# Mutations in a minibinder against an Actinomadura helix-turn-helix regulator

A lone tryptophan lies among the prolines and arginines of the site considered here, on a helix-turn-helix transcriptional regulator from Actinomadura. All structures and effects on binding are computed, and none has been tested experimentally.

Target sequence: MVVEPSAARRRLVMEGAVSGRGRLMAHGRVRLDAGKLRRLRLRRGLTVDGLAALTGGRVPARQLWEYEAGRRRCDPARYAQLCRALGVAPPELSEVGIAEAALSDLRHWAGLTADQAAGLLGVSSWSLLRAEREGRLPQGVGRGAFVVAAARAYMCSTRLVEVALRRAESRTTTRN

Starting binder, 76 residues: NELYEKYKEYFPGFNEEQFERLERRARRYARKQGLSEEDTKDYELFLLNWFIQQGKSPSGLRELLEELEEEEEEEE

Computed backbone of the complex, before any changes:
Amino acid sequence: MVVEPSAARRRLVMEGAVSGRGRLMAHGRVRLDAGKLRRLRLRRGLTVDGLAALTGGRVPARQLWEYEAGRRRCDPARYAQLCRALGVAPPELSEVGIAEAALSDLRHWAGLTADQAAGLLGVSSWSLLRAEREGRLPQGVGRGAFVVAAARAYMCSTRLVEVALRRAESRTTTRN
Amino acid sequence: NELYEKYKEYFPGFNEEQFERLERRARRYARKQGLSEEDTKDYELFLLNWFIQQGKSPSGLRELLEELEEEEEEEE
């Protein structure tokens, strides 16, 4: 049903717009490794303009220069487009390996914004961003159920999700 | 190949040999990263799911597999 995905997408966008001001520190930032991007592009014999063309213009050459200089943030959609254009899986362009992936990394690698992922998980975007940052789950959400739902939505193992949550919890407690 | 049997319906233009090449790529990457056996299995699953998401068309998946093969040859 086309309407159902469209309605869910519209709701996710509205939630993001409403809470965008409060989420600047926790959203939209893929840990793209600028050096890996440049090296792989060059290995493929591509100019920056050539790579931009391979993305169908979805990642303009100006943004690519900025990504390779480490001067621009990359969102999940553009990150996925770069990986697709270069023929690599998301961990291969990331600053972090799969064993060190945070929950937000797993979401980004799945190509999902916080709003999109929250819709799939049945939580608010704010709650998801808090889980990613602090490892704290919304009241009434069982940890096991969340882990299974996130693993399904991100198409990864429950183990990767569980480890990512523990890592976030550790950061929060260690900071004190 | 259990992963091929699970996913073959999504990629009617690809055979078991191509899936085995993808698995070998995942294991090679995992070995270079020093991943445990558990982490290697997690990466294999992630890699397969990623390419399934990208390869909804046979031509798209074929292009991705060809790029992976070229990178393997260049690295070693």
């Amino acid at each position: 049903m086309v309407v159902e995905p469209s309605a869910a997408r519209r709701r996710l966008v509205m939630e993001g717009a409403v809470s965008g001001r409060g989420r600047l520190m926790a959203h939209g930032r893929v840990r793209l490794d600028a050096g890996k991007l440049r090296r792989l592009r060059l290995r493929r014999g591509l100019t920056v303009d050539g790579l931009a063309a391979l993305t169908g213009g979805r990642v303009p050459a100006r943004q690519l220069w900025e990504y390779e200089a480490g001067r621009r943030r990359c969102d999940p959609a553009r990150y996925a487009q770069l990986c697709r254009a270069l023929g690599v899986a998301p961990p291969e362009l990331s600053e972090v390996g799969i064993a060190e992936a945070a929950l937000s990394d797993l979401r980004h690698w799945a190509g999902l914004t916080a709003d999109q992922a929250a819709g799939l998980l049945g939580v608010s975007s704010w709650s998801l961003l808090r889980a990613e940052r602090e490892g704290r789950l919304p009241q009434g959400v069982g940890r096991g159920a969340f882990v299974v739902a996130a693993a399904r939505a991100y198409m990864c193992s429950t183990r990767l999700v569980e480890v990512a949550l523990r890592r976030a919890e550790s950061r929060t407690t260690t900071r004190n | 190949n259990e992963l091929y049997e699970k996913y073959k319906e999504y990629f009617p233009g690809f055979n078991e040999e191509q899936f085995e090449r993808l698995e070998r790529r995942a294991r090679r990457y995992a070995r270079k990263q020093g991943l445990s056996e558990e982490d290697t299995k997690d990466y294999e699953l992630f890699l397969l799911n990623w390419f399934i998401q990208q390869g909804k068309s046979p031509s798209g998946l074929r292009e991705l597999l060809e790029e992976l093969e070229e990178e393997e040859e260049e690295e070693e």

Every mutation is in the binder. Each mutant is made from, and compared with, the template, meaning the best design so far. The first template is the starting binder, which the model cannot place reliably on the target.

## 1. p.Glu38Tyr and p.Tyr43Ser

According to the structural model, p.Glu38Tyr with p.Tyr43Ser decreases binding. Helix 3 trades an acid for a ring at one position and loses a ring at the other. With neither design reliably placed, no contact explains the result.

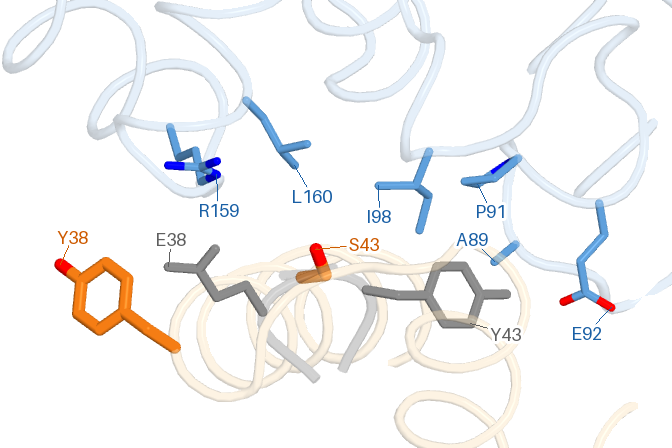
Positions of p.Glu38Tyr and p.Tyr43Ser with target Pro91, Glu92 and Arg159; close-ups show old side chains in gray, new ones in orange and target residues in blue. Throughout, dashed lines are the polar contacts of just the one model drawn; the text goes by what most predictions agree on, which may be fewer bonds.

## 2. p.Asn49Leu

The predicted effect of p.Asn49Leu is reduced target engagement. Leucine removes a hydrogen-bonding amide from helix 3, but the placement is too uncertain to identify a lost partner.

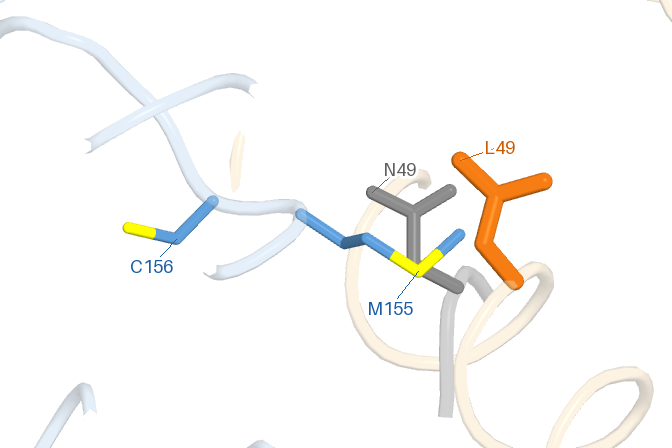
View of p.Asn49Leu with target Met155 and Cys156.

## 3. p.Asp42Asn

Given p.Asp42Asn, computed binding drops. This helix 3 side chain keeps its shape and loses its charge, which may matter, although its partners are unresolved.

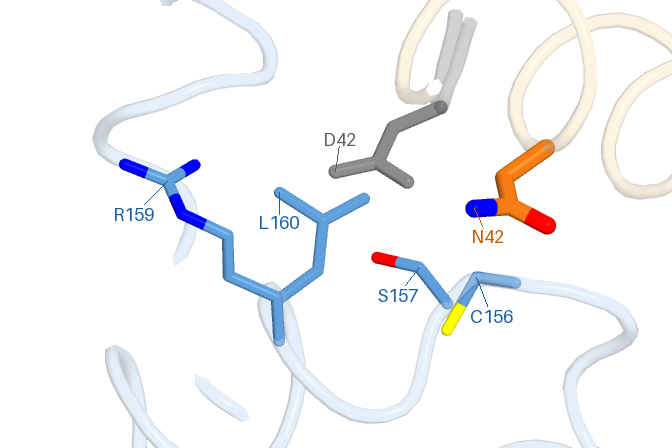
View of p.Asp42Asn with target Ser157 and Arg159.

## 4. p.Tyr29Phe and p.Phe51Met

In the mutant combining p.Tyr29Phe and p.Phe51Met, the modelled hold on the target is weaker. Helix 2 loses a hydroxyl and helix 3 a ring; their effects cannot be separated, and docking remains uncertain.

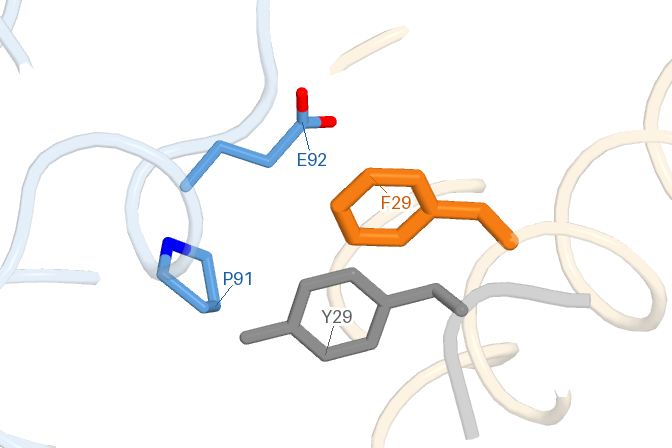
View of p.Tyr29Phe with target Pro91 and Glu92.

## 5. p.Tyr43Lys

The model indicates that p.Tyr43Lys decreases binding. A flexible cation replaces the aromatic ring without establishing a dependable binding mode.

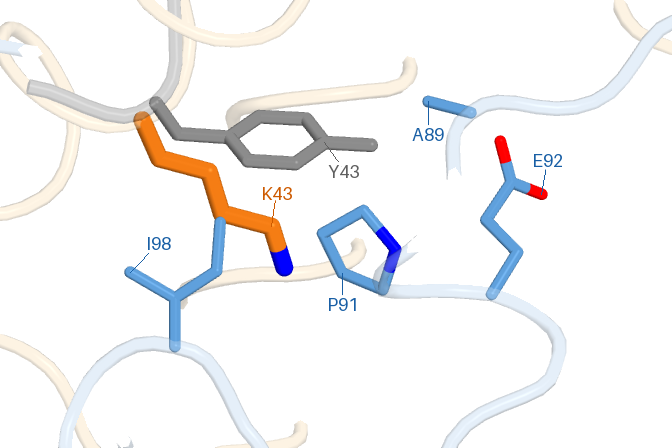
View of p.Tyr43Lys with target Pro91, Glu92 and Ile98.

## 6. p.Tyr43Glu

With p.Tyr43Glu, predicted engagement is reduced. Placement is still unresolved, but both charges fare poorly here, suggesting that the loss of tyrosine itself matters.

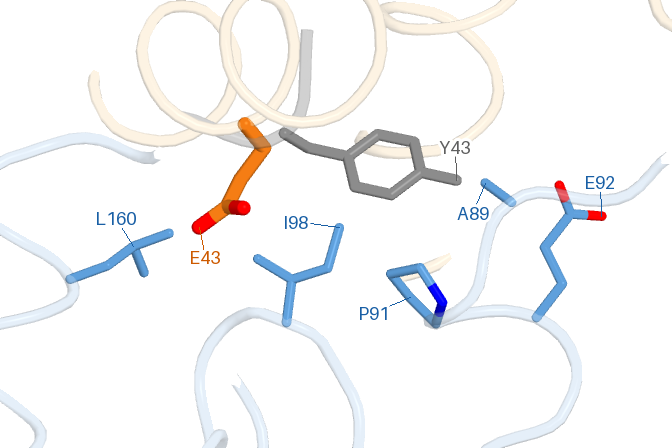
View of p.Tyr43Glu with target Pro91, Glu92 and Ile98.

## 7. p.Asn49Ile and p.Glu74Trp

Given p.Asn49Ile and p.Glu74Trp, expected binding drops. Polar side chains in helices 3 and 4 become hydrophobic. The result echoes leucine at position 49, but the second mutation and uncertain docking prevent attribution.

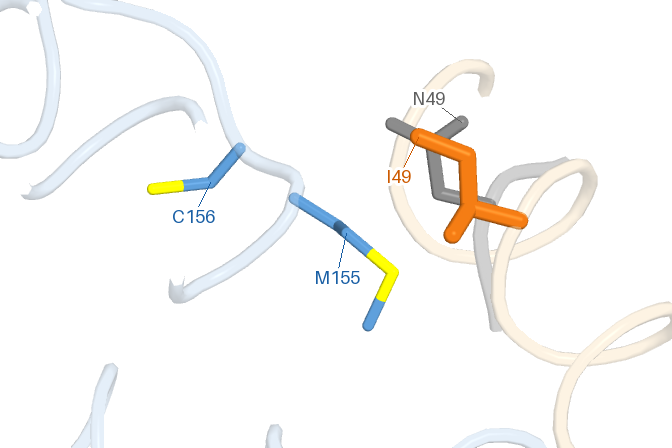
View of p.Asn49Ile with target Met155 and Cys156.

## 8. p.Tyr43Arg

In the p.Tyr43Arg mutant, the predicted hold is weaker. Arginine's flat, hydrogen-bonding tip appears not to substitute for tyrosine, though no trustworthy contacts show why.

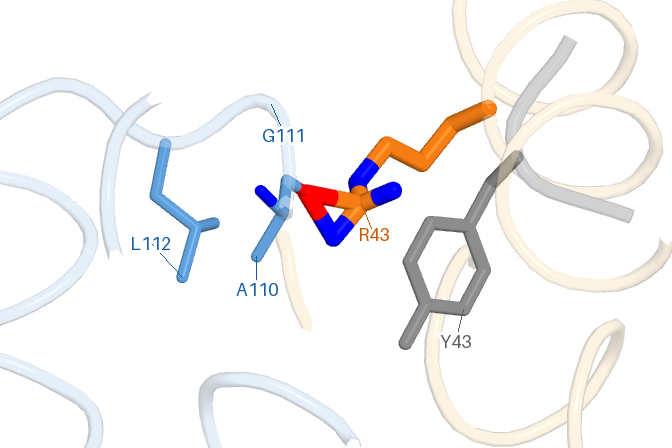
View of p.Tyr43Arg with target Ala110, Gly111 and Leu112, the old binder overlaid on the new pose.

## 9. p.Asp42Met

According to the model, p.Asp42Met decreases binding. Like asparagine, methionine removes the negative charge, a possible common cause that the unsettled structure cannot confirm.

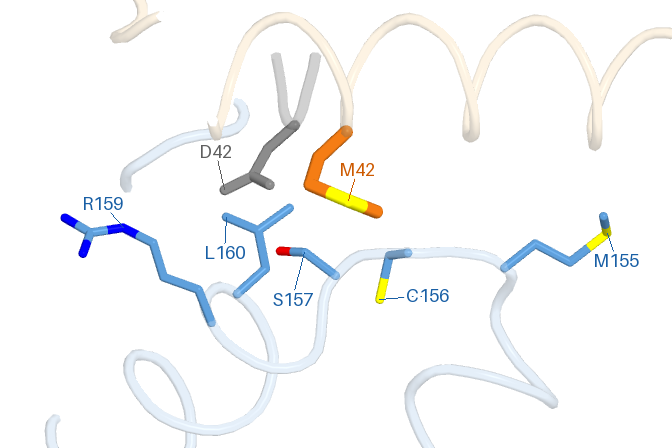
View of p.Asp42Met with target Ser157, Arg159 and Leu160.

## 10. p.Phe46Glu and p.Glu67Tyr

With p.Phe46Glu and p.Glu67Tyr, computed engagement is comparable to the template's. Helix 3 exchanges a ring for an acid, and helix 4 does the reverse. A tie between two unreliably docked designs says little, and the template is retained.

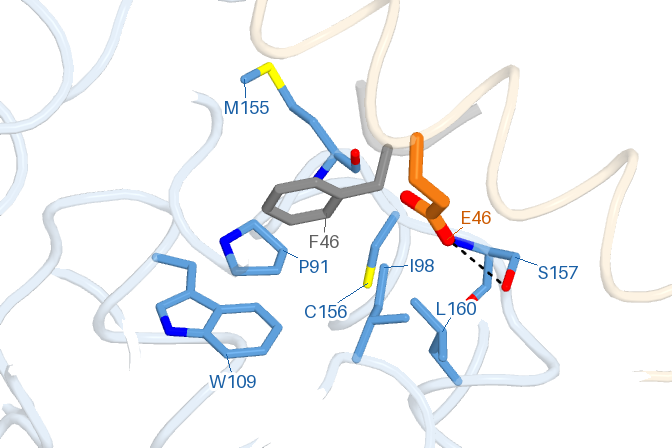
View of p.Phe46Glu with target Pro91, Ile98 and Trp109.

## 11. p.Asp42Ile and p.Glu67Asp

Given p.Asp42Ile and p.Glu67Asp, predicted binding drops. Position 42 again loses its charge while the helix 4 acid shortens. Neither mutation is isolated, and contacts remain undefined.

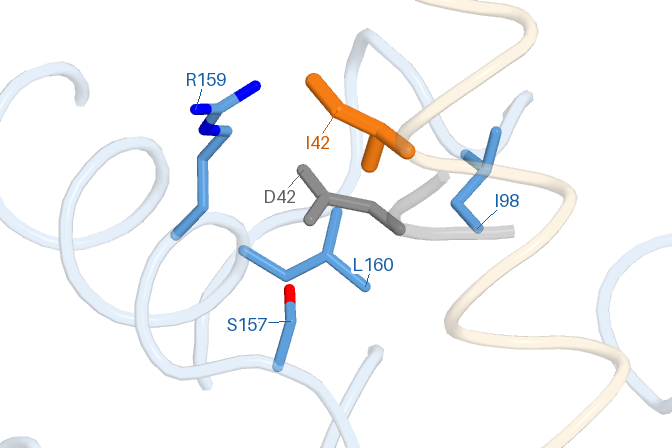
View of p.Asp42Ile with target Ser157, Arg159 and Leu160.

## 12. p.Glu38Gln and p.Phe51Leu

In the mutant carrying p.Glu38Gln and p.Phe51Leu, the predicted hold is much stronger, and this design becomes the template. The binder now has a defined position on the target. In helix 3, the neutral Gln38 rests against target Arg159, while Leu51 makes no consistent target contact.

One contact hardly explains so large a gain. The smaller Leu51 might alter the binder's own packing, but neither mutation can be credited alone.

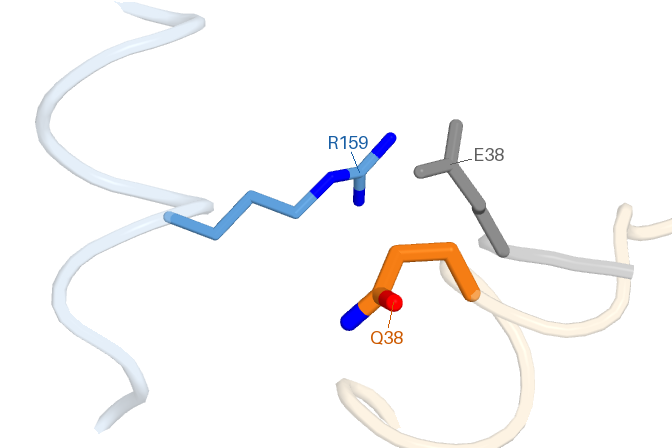
View of p.Glu38Gln with target Arg159.

## 13. p.Phe46Leu and p.Gly60Tyr

The structural model indicates that p.Phe46Leu with p.Gly60Tyr increases binding, and both are carried forward. The template's Phe46 lies against target Pro90, Pro91, Ile98 and Trp109; Leu46 keeps only Pro91 and Trp109. In helix 4, Gly60 has no lasting target contact, whereas Tyr60 grazes target Arg84 and Gly87. Binder Trp50 also gains packing against target Arg84.

A smaller hydrophobic residue may let helix 3 seat better, or tyrosine may help by extending the interface and stiffening helix 4. The pair leaves this open.

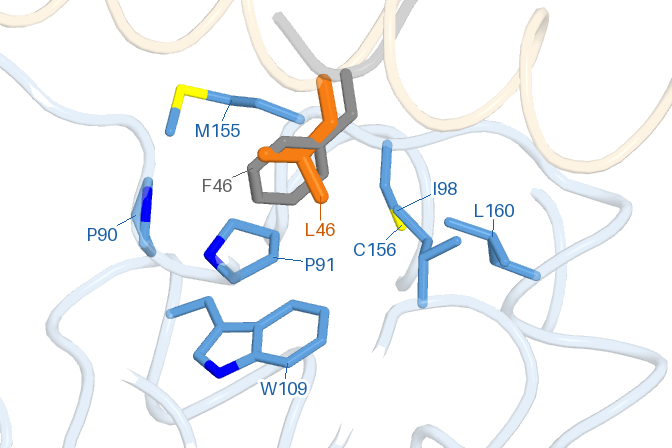
View of p.Phe46Leu with target Pro90, Pro91, Ile98 and Trp109.

## 14. p.Leu47Met

With p.Leu47Met, predicted engagement improves, giving a new template. Leu47 in helix 3 only brushes Ala89 in a target loop, whereas Met47 packs against it. The longer, unbranched side chain probably closes the gap to alanine's small methyl group.

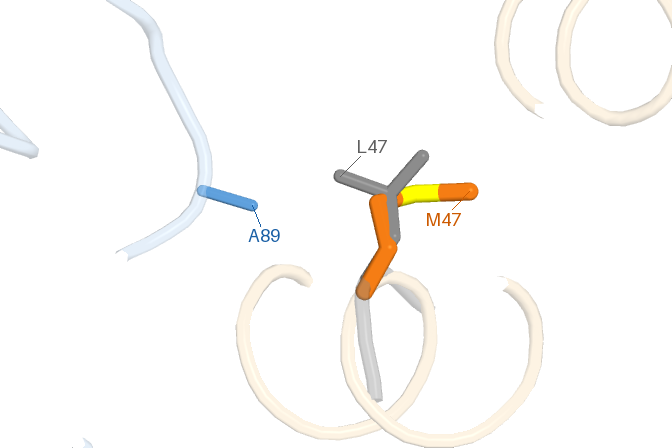
View of p.Leu47Met with target Ala89.

## 15. p.Glu63Arg and p.Glu67Ile

Given p.Glu63Arg and p.Glu67Ile, computed binding rises, and both helix 4 mutations enter the template. Glu63 has no stable partner on the target, but Arg63 hydrogen-bonds to the backbone of target Ala85. Ile67 settles against target Arg44, which Glu67 scarcely reaches. Further along, binder Glu71 gains packing against target Arg43, and binder Glu74 forms a salt bridge with it.

Together the mutations appear to draw helix 4 onto the target. An arginine offers a nonpolar stem as well as a charge, which may explain how isoleucine is accommodated.

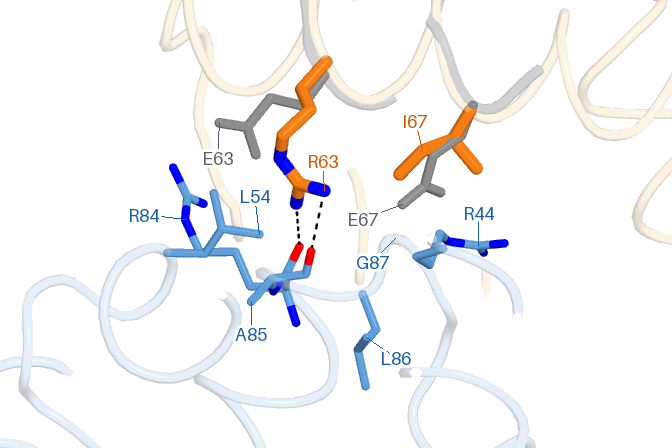
View of p.Glu63Arg and p.Glu67Ile with target Arg44 and Ala85, the old binder overlaid on the new pose.

## 16. p.Phe11Tyr and p.Tyr43Phe

In the mutant with p.Phe11Tyr and p.Tyr43Phe, the modelled hold is weaker, so the template stands. Loop position 11 has no persistent target contact with either residue. Tyr43 packs against target Pro91 and hydrogen-bonds to target Glu92; Phe43 lies against both and target Ile98 but cannot form that bond. Packing also disappears between binder Gln53 and target Met155, and between binder Glu71 and target Arg43.

The missing hydroxyl is a plausible cause, although an indirect effect of Tyr11 cannot be excluded.

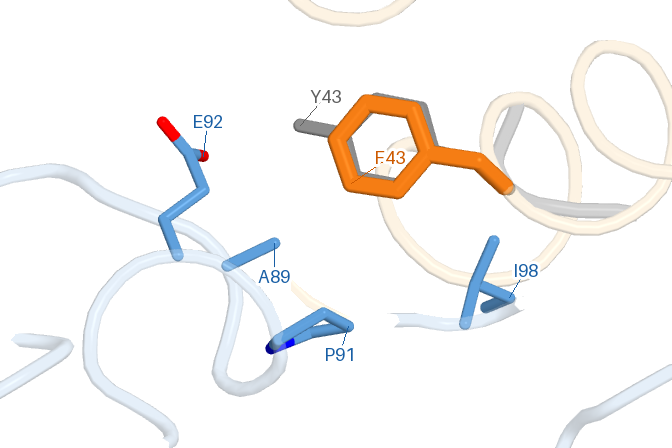
View of p.Tyr43Phe with target Pro91, Glu92 and Ile98.

## 17. p.Trp50Phe and p.Glu75Ala

According to the model, p.Trp50Phe with p.Glu75Ala leaves binding essentially unaffected, and neither is kept. In helix 3, Phe50 preserves tryptophan's packing against target Cys83, Arg84 and Pro90 and adds Ala80. In helix 4, Ala75 gives up a marginal contact with target Arg43.

Binder Gln54 exchanges its hydrogen bond to target Arg84 for packing, and binder Arg63 gains target Leu54. Binder Asp39 and Glu71 lose their packing against target Ile98 and Arg43, respectively. These shifts may roughly cancel.

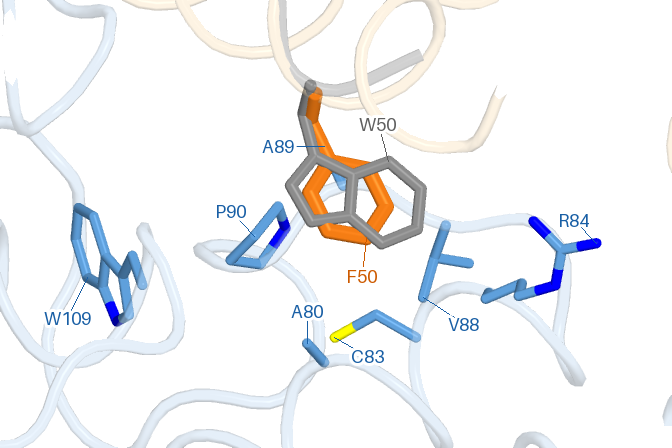
View of p.Trp50Phe with target Ala80, Cys83, Arg84 and Pro90.

## 18. p.Arg63Asn

With p.Arg63Asn, predicted engagement is reduced, and the mutation is discarded. Arg63 hydrogen-bonds to the backbone of target Ala85, whereas Asn63 makes no sustained target contact. Asparagine can also donate hydrogen bonds but is probably too short to span the gap.

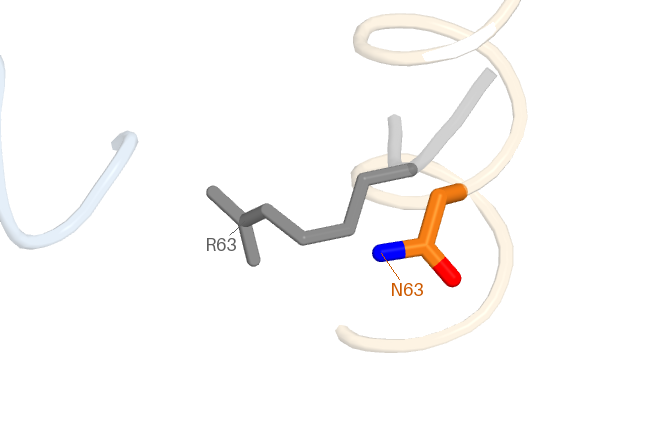
View of p.Arg63Asn, the old binder overlaid on the new pose, with no target residue close enough to draw.

## The best design and what the target favors

The best design is mutant 15, carrying p.Glu38Gln, p.Phe46Leu, p.Leu47Met, p.Phe51Leu, p.Gly60Tyr, p.Glu63Arg and p.Glu67Ile. It is predicted to bind far better than the starting binder, with a confidently modelled interface.

Final sequence: NELYEKYKEYFPGFNEEQFERLERRARRYARKQGLSEQDTKDYELLMLNWLIQQGKSPSYLRRLLEILEEEEEEEE

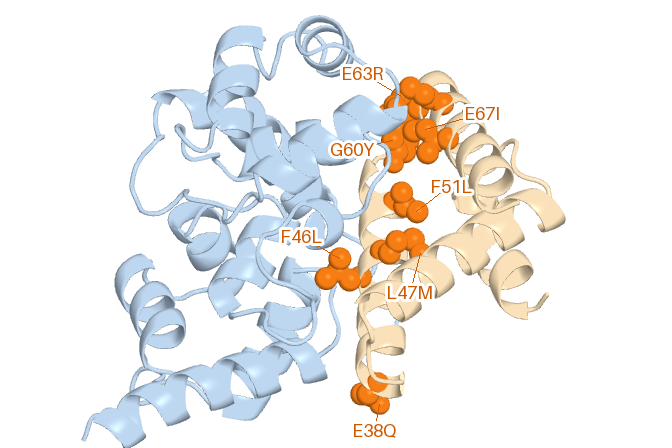
The whole final complex, with the target in pale blue, the binder in pale orange and side chains that differ from the start as orange spheres.

The predictions favor a hydrophobic face on binder helix 3: leucine at 46 against target Pro91 and Trp109, methionine at 47 reaching target Ala89, and an aromatic ring at 50 against target Cys83, Arg84 and Pro90. Gln38 and Leu51 are favored as a pair.

Polar contacts surround this face. Binder Tyr43 hydrogen-bonds to target Glu92, which also pairs with binder Arg25. Binder Asp39 and Asp42 form salt bridges with target Arg159, and binder Asn49 hydrogen-bonds to the backbone of target Met155.

On helix 4, the models favor a long hydrogen-bond donor at 63 for the backbone of target Ala85. Binder Tyr60 and Ile67 pack against target Arg84 and Arg44, while binder Glu71 and Glu74 pair with target Arg44 and Arg43, respectively.

The predictions argue against shortening Arg63, neutralizing Asp42, making Asn49 hydrophobic or replacing Tyr43, especially with a charged residue. The evidence at positions 42, 43 and 49 is less certain, because it comes mostly from designs without a reliable placement.